A nanobody against an archaeal nuclease-domain protein

The starting design is a 121-residue nanobody that sits on its target mainly through CDR3, with smaller contributions from CDR1 and CDR2. The target is a Phage-Barnase-EndoU-ColicinE5/D-RelE like nuclease 2 domain-containing protein from a Candidatus Bathyarchaeota archaeon. All structures and outcomes here are computed, not measured.

Target sequence: MEGCDEFTVSDNVVKHVFKRHRDWVNMIGLRSVEDVKTFMMDVLKRPDEVYRDNFNGNIRYFLRRISDDYWLCVITVGSEARTAYLINQKKYSRYRVARWL

Starting design: QVQLQESGGGLVQAGGSLRLSCAASGRGIRILDAGWYRQAPGKERELVATITYGGDTDYADSVRGRFTIARDNAKNTVYLQMNSLNPEDTAVYYCNADLRERDEPEEYQYWGQGTQVTVSS

Computed backbone of the complex, before any changes:
Amino acid sequence: MEGCDEFTVSDNVVKHVFKRHRDWVNMIGLRSVEDVKTFMMDVLKRPDEVYRDNFNGNIRYFLRRISDDYWLCVITVGSEARTAYLINQKKYSRYRVARWL
Amino acid sequence: QVQLQESGGGLVQAGGSLRLSCAASGRGIRILDAGWYRQAPGKERELVATITYGGDTDYADSVRGRFTIARDNAKNTVYLQMNSLNPEDTAVYYCNADLRERDEPEEYQYWGQGTQVTVSS
């Protein structure tokens, strides 16, 4: 298949998540690079909500509700995942006003 | 290259006013949440004021009513207006902000170099 229909989650992005955003990985109970990559891909393919960045139109935010208190937000530039982190209700409300189109 | 630069410090007599500026430099940079901190000699660095990207502000009790934090997003600058200054306000003032580059969805925290404020009696 042509690659423009697929997302990419690289090992480097997963390493970034382990270093900077480990809290959601621990919360969900994921242990390996492969598990994190698989979960991020699942969010990209089946998000609850998708938003476009108000500063760079090539950036999109893919949200999956993971508990009563949190969304996981996977963020892409083009077709490539660049990071993923938790959004609570306060951050969600702020992003609705100040970050998303 | 991304930097925060403070300016506006100096020597002022008690009861006077100063306005500090903190400007972000770099192409495609946006200041998100920001704050002013200060550190007097021999003391711990303390929070003075914060402002969110949306404009919500908060202040330390010691400066509430005398200091005002503000932002100008078009100029990528955050300000601290300091009125009714007293010698206890003497410190190095530091700007701290989350900065967002256009092509990078991660935001990173930066500190300025600091600017000296000295209030004489």

Numbering is sequential along each chain, and swaps are always in the binder. In CDR3, Pro105 rests against target Ile59, Ile75, Val77 and Arg82, while Arg100 pairs with target Asp53 and lies against Phe55. Binder Glu106, Glu107 and Asp33 form salt bridges with target Arg20, Arg99 and Arg94, respectively.

The first candidate swaps Tyr108 to Pro and Gln109 to Glu, and ranks far lower than the start. Tyr108 had leaned on target Arg20, while Gln109 had no lasting contact. The variant cannot be placed reliably, so the cause is unclear.

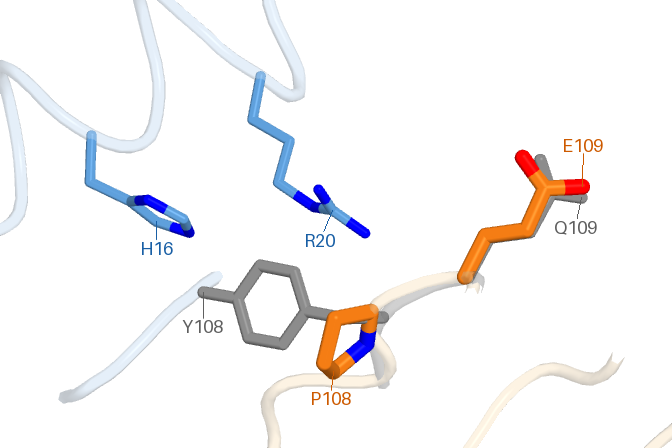
Tyr108 to Pro and Gln109 to Glu on the earlier pose, with old side chains gray, new ones orange, and target His16 and Arg20 blue. Here and below, any dashes link polar atoms that lie close in one sampled model; the discussion ignores those that don't recur across predictions.

Arg102 to Lys with Tyr108 to Pro ranks higher and becomes the working design. Lys102 gives up the arginine's contacts with target Phe55 and Asn56, and the pose shifts. Pro108 nestles against target His21 and Tyr85, a good setting for its compact ring, and its backbone hydrogen-bonds to Arg20. Binder Asp98 gains a salt bridge to target Lys91 and Glu106 now bonds to target Tyr85 and Tyr95, while binder Arg30 and Tyr53 lose contacts. Either swap could contribute to the new seating.

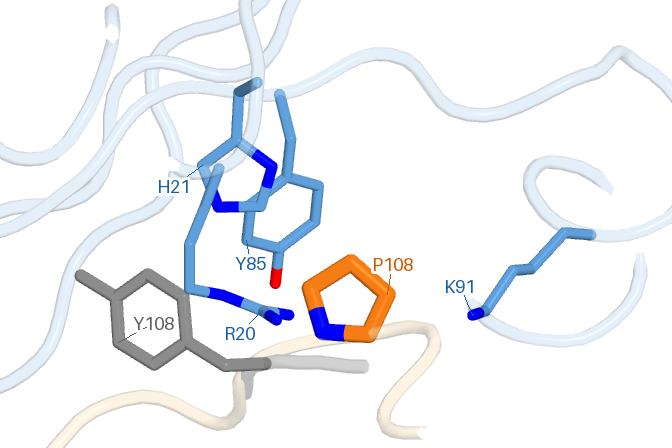
Tyr108 to Pro, with the old binder laid onto the new pose, beside target Arg20, His21, Tyr85 and Lys91.

Swapping Asp33 to Gln, Pro105 to Phe and Glu106 to Tyr is predicted to destabilize the complex greatly, and no dependable pose emerges. The acids that paired with target Arg94 and Arg99 are gone, and phenylalanine may be too large for the proline's niche.

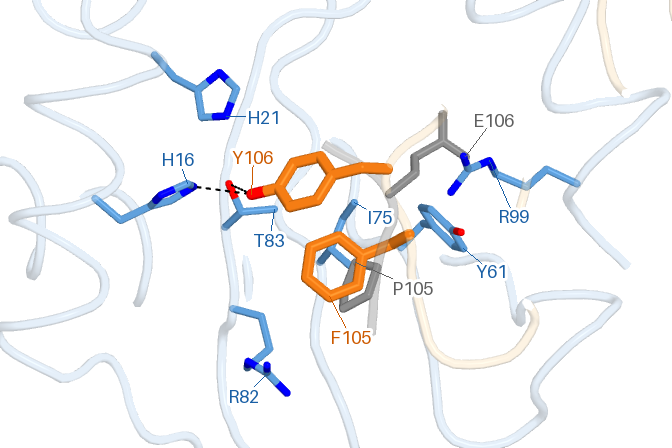
Pro105 to Phe and Glu106 to Tyr, among target residues including Ile75, Arg82 and Arg99.

A candidate with Asp103 to Gly, Pro105 to Val and Tyr110 to Phe ranks far lower. Its placement is uncertain. Asp103 had only grazed the target and Tyr110 lay against target Arg20. Adding glycine while removing proline plausibly loosens the loop over the target's hydrophobic patch.

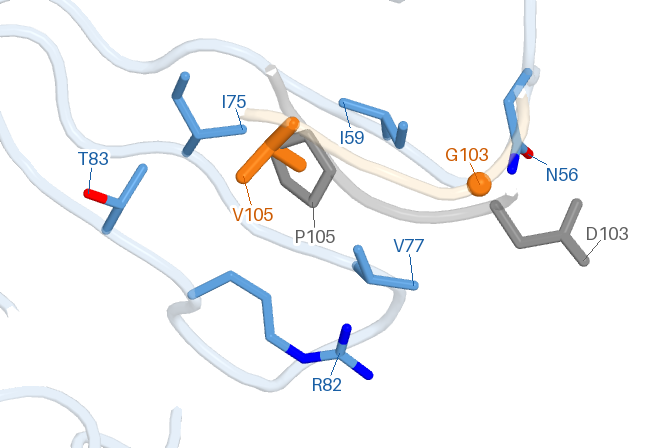
Pro105 to Val and Asp103 to Gly near target Asn56, Ile59, Ile75 and Val77.

Leu32 to Tyr with Gln109 to Glu ranks much lower. Tyr32 merely brushes target Ala98 and Arg99, and Glu109 loses the glutamine's faint touch on target Arg20. The binder shifts, regaining contacts around target Phe55 but breaking the bridge to Lys91 and drawing its Pro105 away from target Ile59 and Val77, apparently a poor trade.

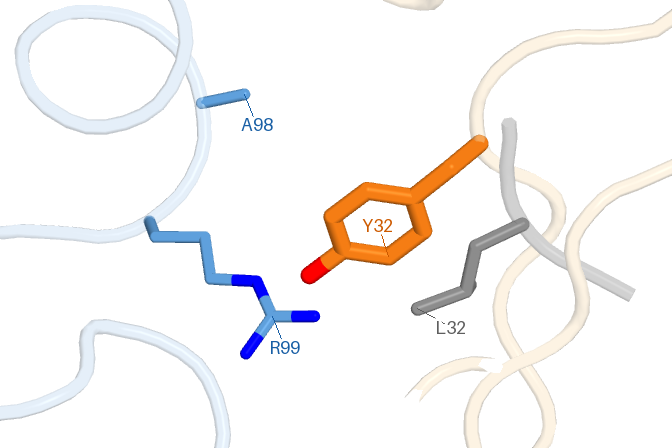
Leu32 to Tyr beside target Ala98 and Arg99.

Together, Asp33 to Tyr, Arg100 to Leu and Glu106 to Ile are predicted to destabilize the complex severely. No convincing pose remains. These uncharged side chains cannot replace the salt bridges to target Arg94, Asp53 and Arg99, which probably explains the drop.

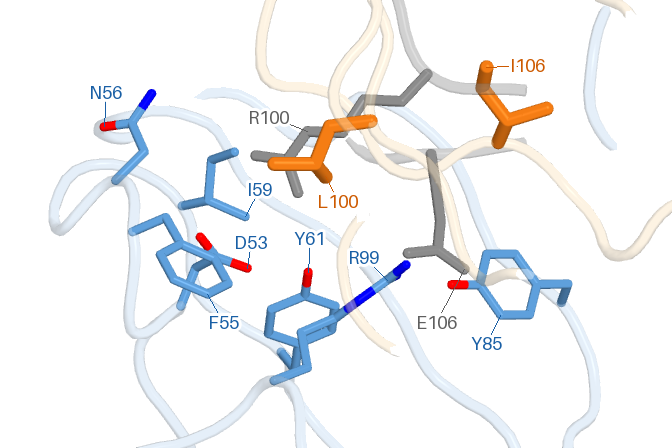
Glu106 to Ile and Arg100 to Leu, with target residues including Asp53, Phe55, Tyr85 and Arg99.

With Leu32 to Gln and Pro108 to Ala, the design ranks far lower. Gln32 skims target Arg99 much as leucine does, but Ala108 keeps none of the proline's contacts. The pose moves, and binder Asp98 and Glu106 lose their bonds to target Lys91, Tyr85 and Tyr95. This suggests that the proline ring helps seat the whole loop.

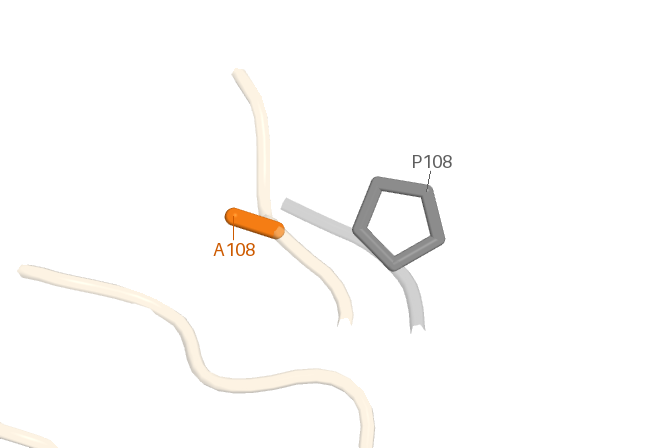
Pro108 to Ala, with the old binder laid onto the new pose.

The pairing of Asp33 to Gly and Tyr110 to Met ranks far lower, without a trustworthy pose. It removes both the charge facing target Arg94 and the aromatic ring on target Arg20, and their shares of the loss cannot be separated.

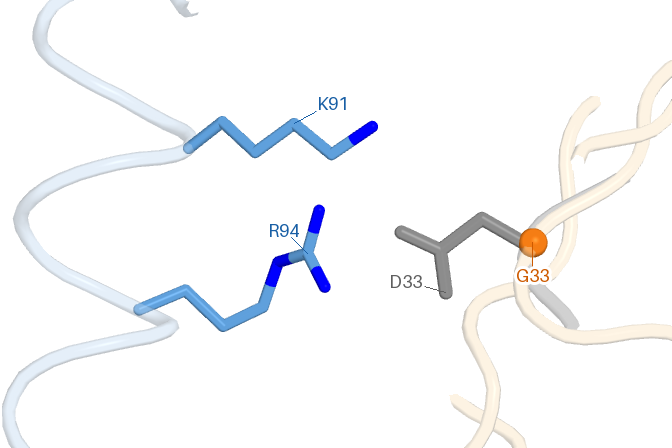
Asp33 to Gly on the earlier pose, near target Lys91 and Arg94.

Asp98 to Val with Tyr110 to Phe is predicted to destabilize the complex sharply, leaving its geometry unresolved. Phenylalanine retains a ring for target Arg20, whereas valine cannot pair with target Lys91, so the missing acid is the likelier cause.

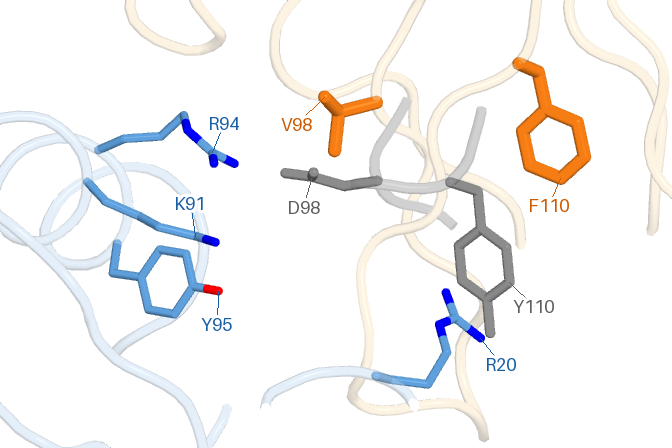
Asp98 to Val and Tyr110 to Phe, with target Arg20, Lys91, Arg94 and Tyr95.

A candidate carrying Leu32 to Tyr, Glu101 to Tyr and Tyr110 to Phe ranks higher, and all three swaps enter the working design. Tyr32 now lies against target Arg99, where a flat ring suits the arginine. Phe110 stays on target Arg20, so that contact does not seem to need the hydroxyl. Position 101 has no steady partner before or after, and binder Glu106 loses its packing against target Tyr95. No single swap can be credited, but the earlier losses involving Tyr32 or Phe110 may owe more to their companion swaps.

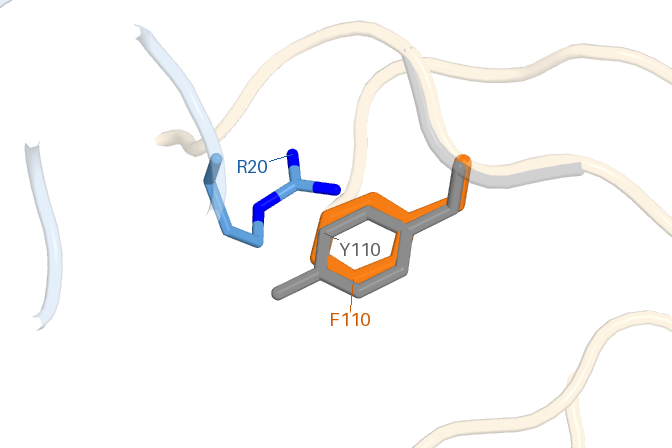
Tyr110 to Phe beside target Arg20.

Asp33 to Asn with Pro108 to Glu ranks lower than this new working design. Asp33 had been bridging both Arg94 and Arg99 of the target, whereas the neutral amide hardly reaches Arg94. Glu108 finds no stable partner. The shifted binder picks up contacts with target Asn54, Phe55 and Ala98 but loses others, including the bridge to Lys91.

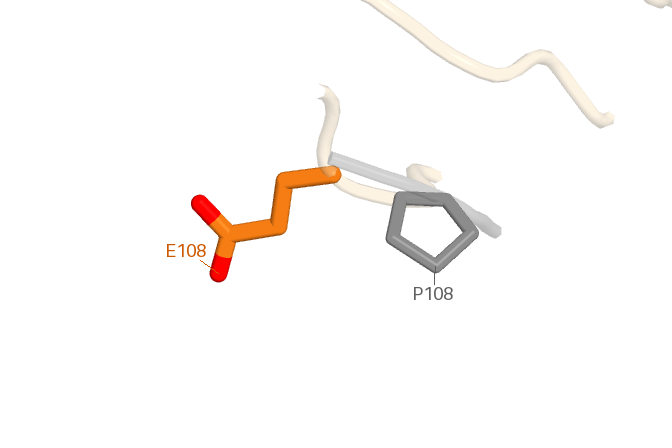
Pro108 to Glu, with the old binder superimposed on the new pose.

Returning Tyr32 to Leu while swapping Arg100 to Ala and Pro108 to Gly ranks far lower. The pose is undetermined, but smaller side chains would be expected to give up packing against target Arg99, Phe55, His21 and Tyr85, along with the bridge to Asp53.

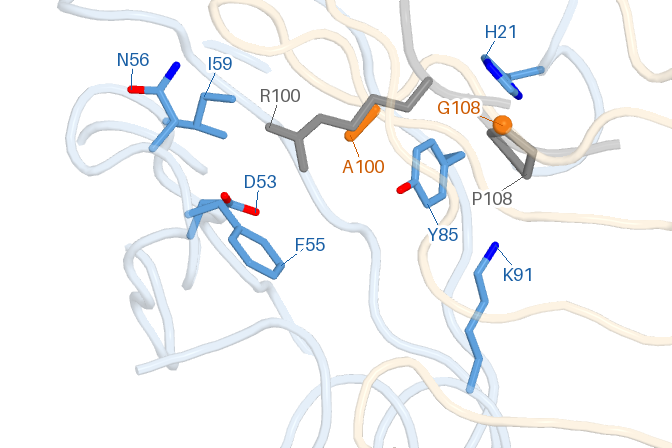
Pro108 to Gly and Arg100 to Ala, with target residues including His21, Asp53, Phe55 and Tyr85.

For Arg30 to Ala with Pro105 to Leu, the prediction is a strongly destabilized complex with no settled pose. Arg30 had only a glancing contact with target Phe55, so suspicion falls on position 105. Leucine, like phenylalanine and valine before it, is hydrophobic but lacks proline's backbone constraint.

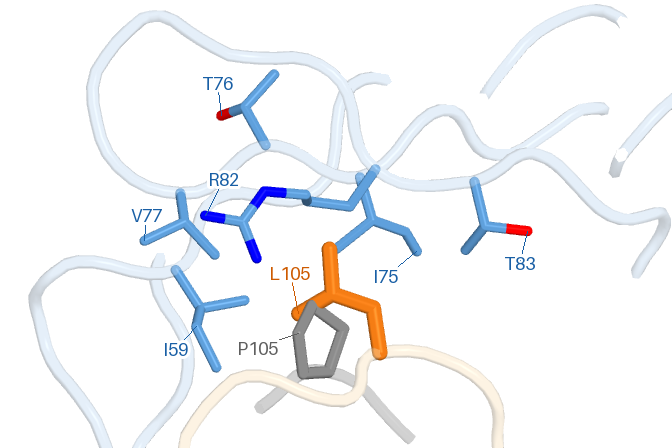
Pro105 to Leu among target Ile59, Ile75, Val77 and Arg82.

Asp33 to Asn with Asp103 to Lys ranks far lower and cannot be positioned with confidence. Asp103 had bonded to target Asn56 through its backbone, which lysine could in principle also do. Losing two acids and adding a positive charge probably suits this arginine-rich surface poorly.

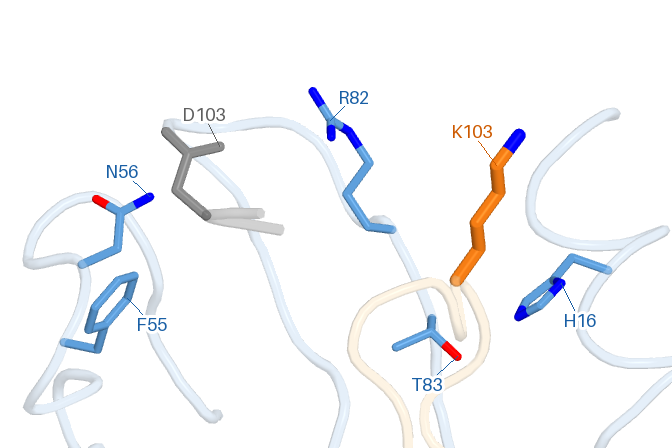
Asp103 to Lys on the earlier pose, near target Phe55, Asn56 and Arg82.

Combining Arg30 to Trp, Glu106 to Val and Phe110 to Asn is predicted to destabilize the complex greatly. There is no reliable pose to inspect, but valine cannot reproduce the glutamate's side-chain bonds to target Tyr95 and Arg99, and asparagine offers target Arg20 no ring.

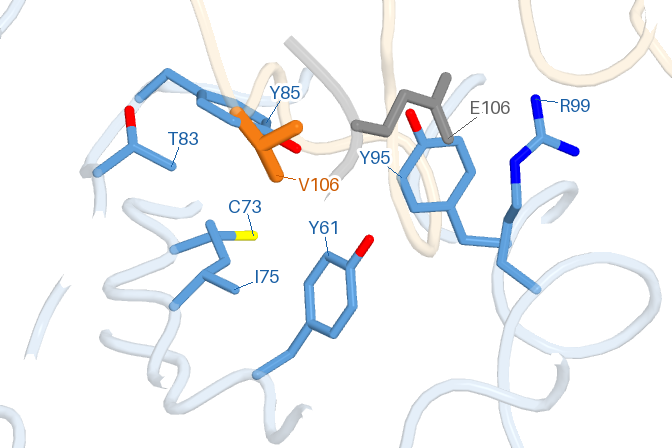
Glu106 to Val on the earlier pose, with target residues including Tyr85, Tyr95 and Arg99.

Asp33 to Pro with Asp103 to Glu ranks far lower, and its placement is unclear. Position 103 keeps its charge, while proline removes the bridges to target Arg94 and Arg99 and may distort CDR1, making it the likelier cause.

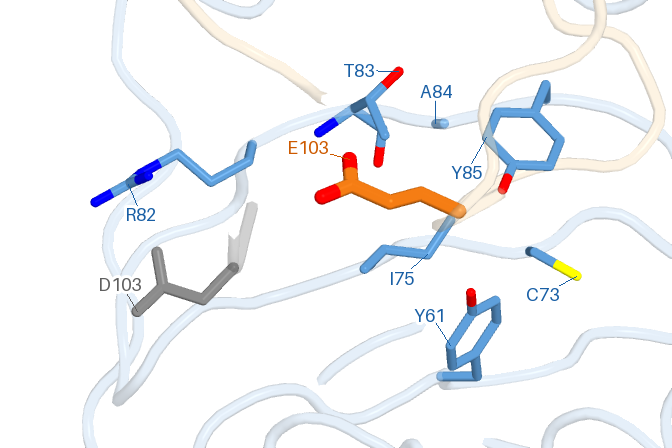
Asp103 to Glu on the earlier pose, near target Tyr61, Ile75, Arg82 and Tyr85.

The best design overall carries Leu32 to Tyr, Glu101 to Tyr, Arg102 to Lys, Tyr108 to Pro and Tyr110 to Phe. It ranks far higher than the start, and its interface is predicted with confidence.

Final design: QVQLQESGGGLVQAGGSLRLSCAASGRGIRIYDAGWYRQAPGKERELVATITYGGDTDYADSVRGRFTIARDNAKNTVYLQMNSLNPEDTAVYYCNADLRYKDEPEEPQFWGQGTQVTVSS

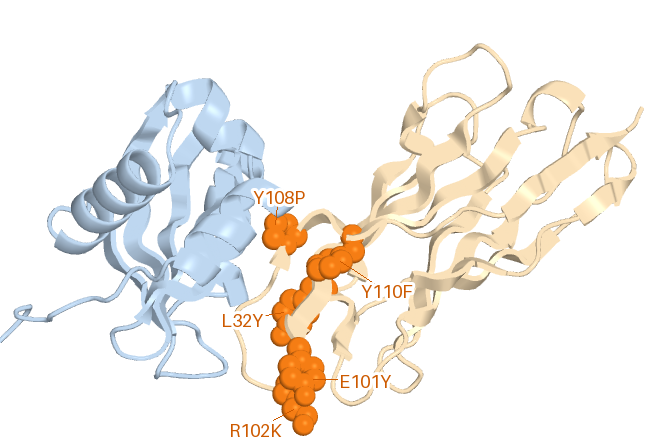
The whole final complex, with the target pale blue, the binder pale orange and the side chains that differ from the start as orange spheres.

The predictions favor a binder that meets this target's basic residues with acids: Asp33 for target Arg94 and Arg99, Asp98 for target Lys91, and Glu106 for target Arg99. Binder Glu104 and Glu107, never varied, add bridges to target Arg82 and Arg20, while binder Arg100 supplies the positive charge for target Asp53. The predictions also favor prolines at 105, on the hydrophobic patch around target Ile75, and at 108, against target His21 and Tyr85. Aromatic rings at 32 and 110 fit against target Arg99 and Arg20.

The changes to avoid are neutralizing the salt-bridging residues, replacing either proline even with another hydrophobic residue, and possibly placing glutamate at 109. Because every candidate combines swaps, each of these preferences remains an inference.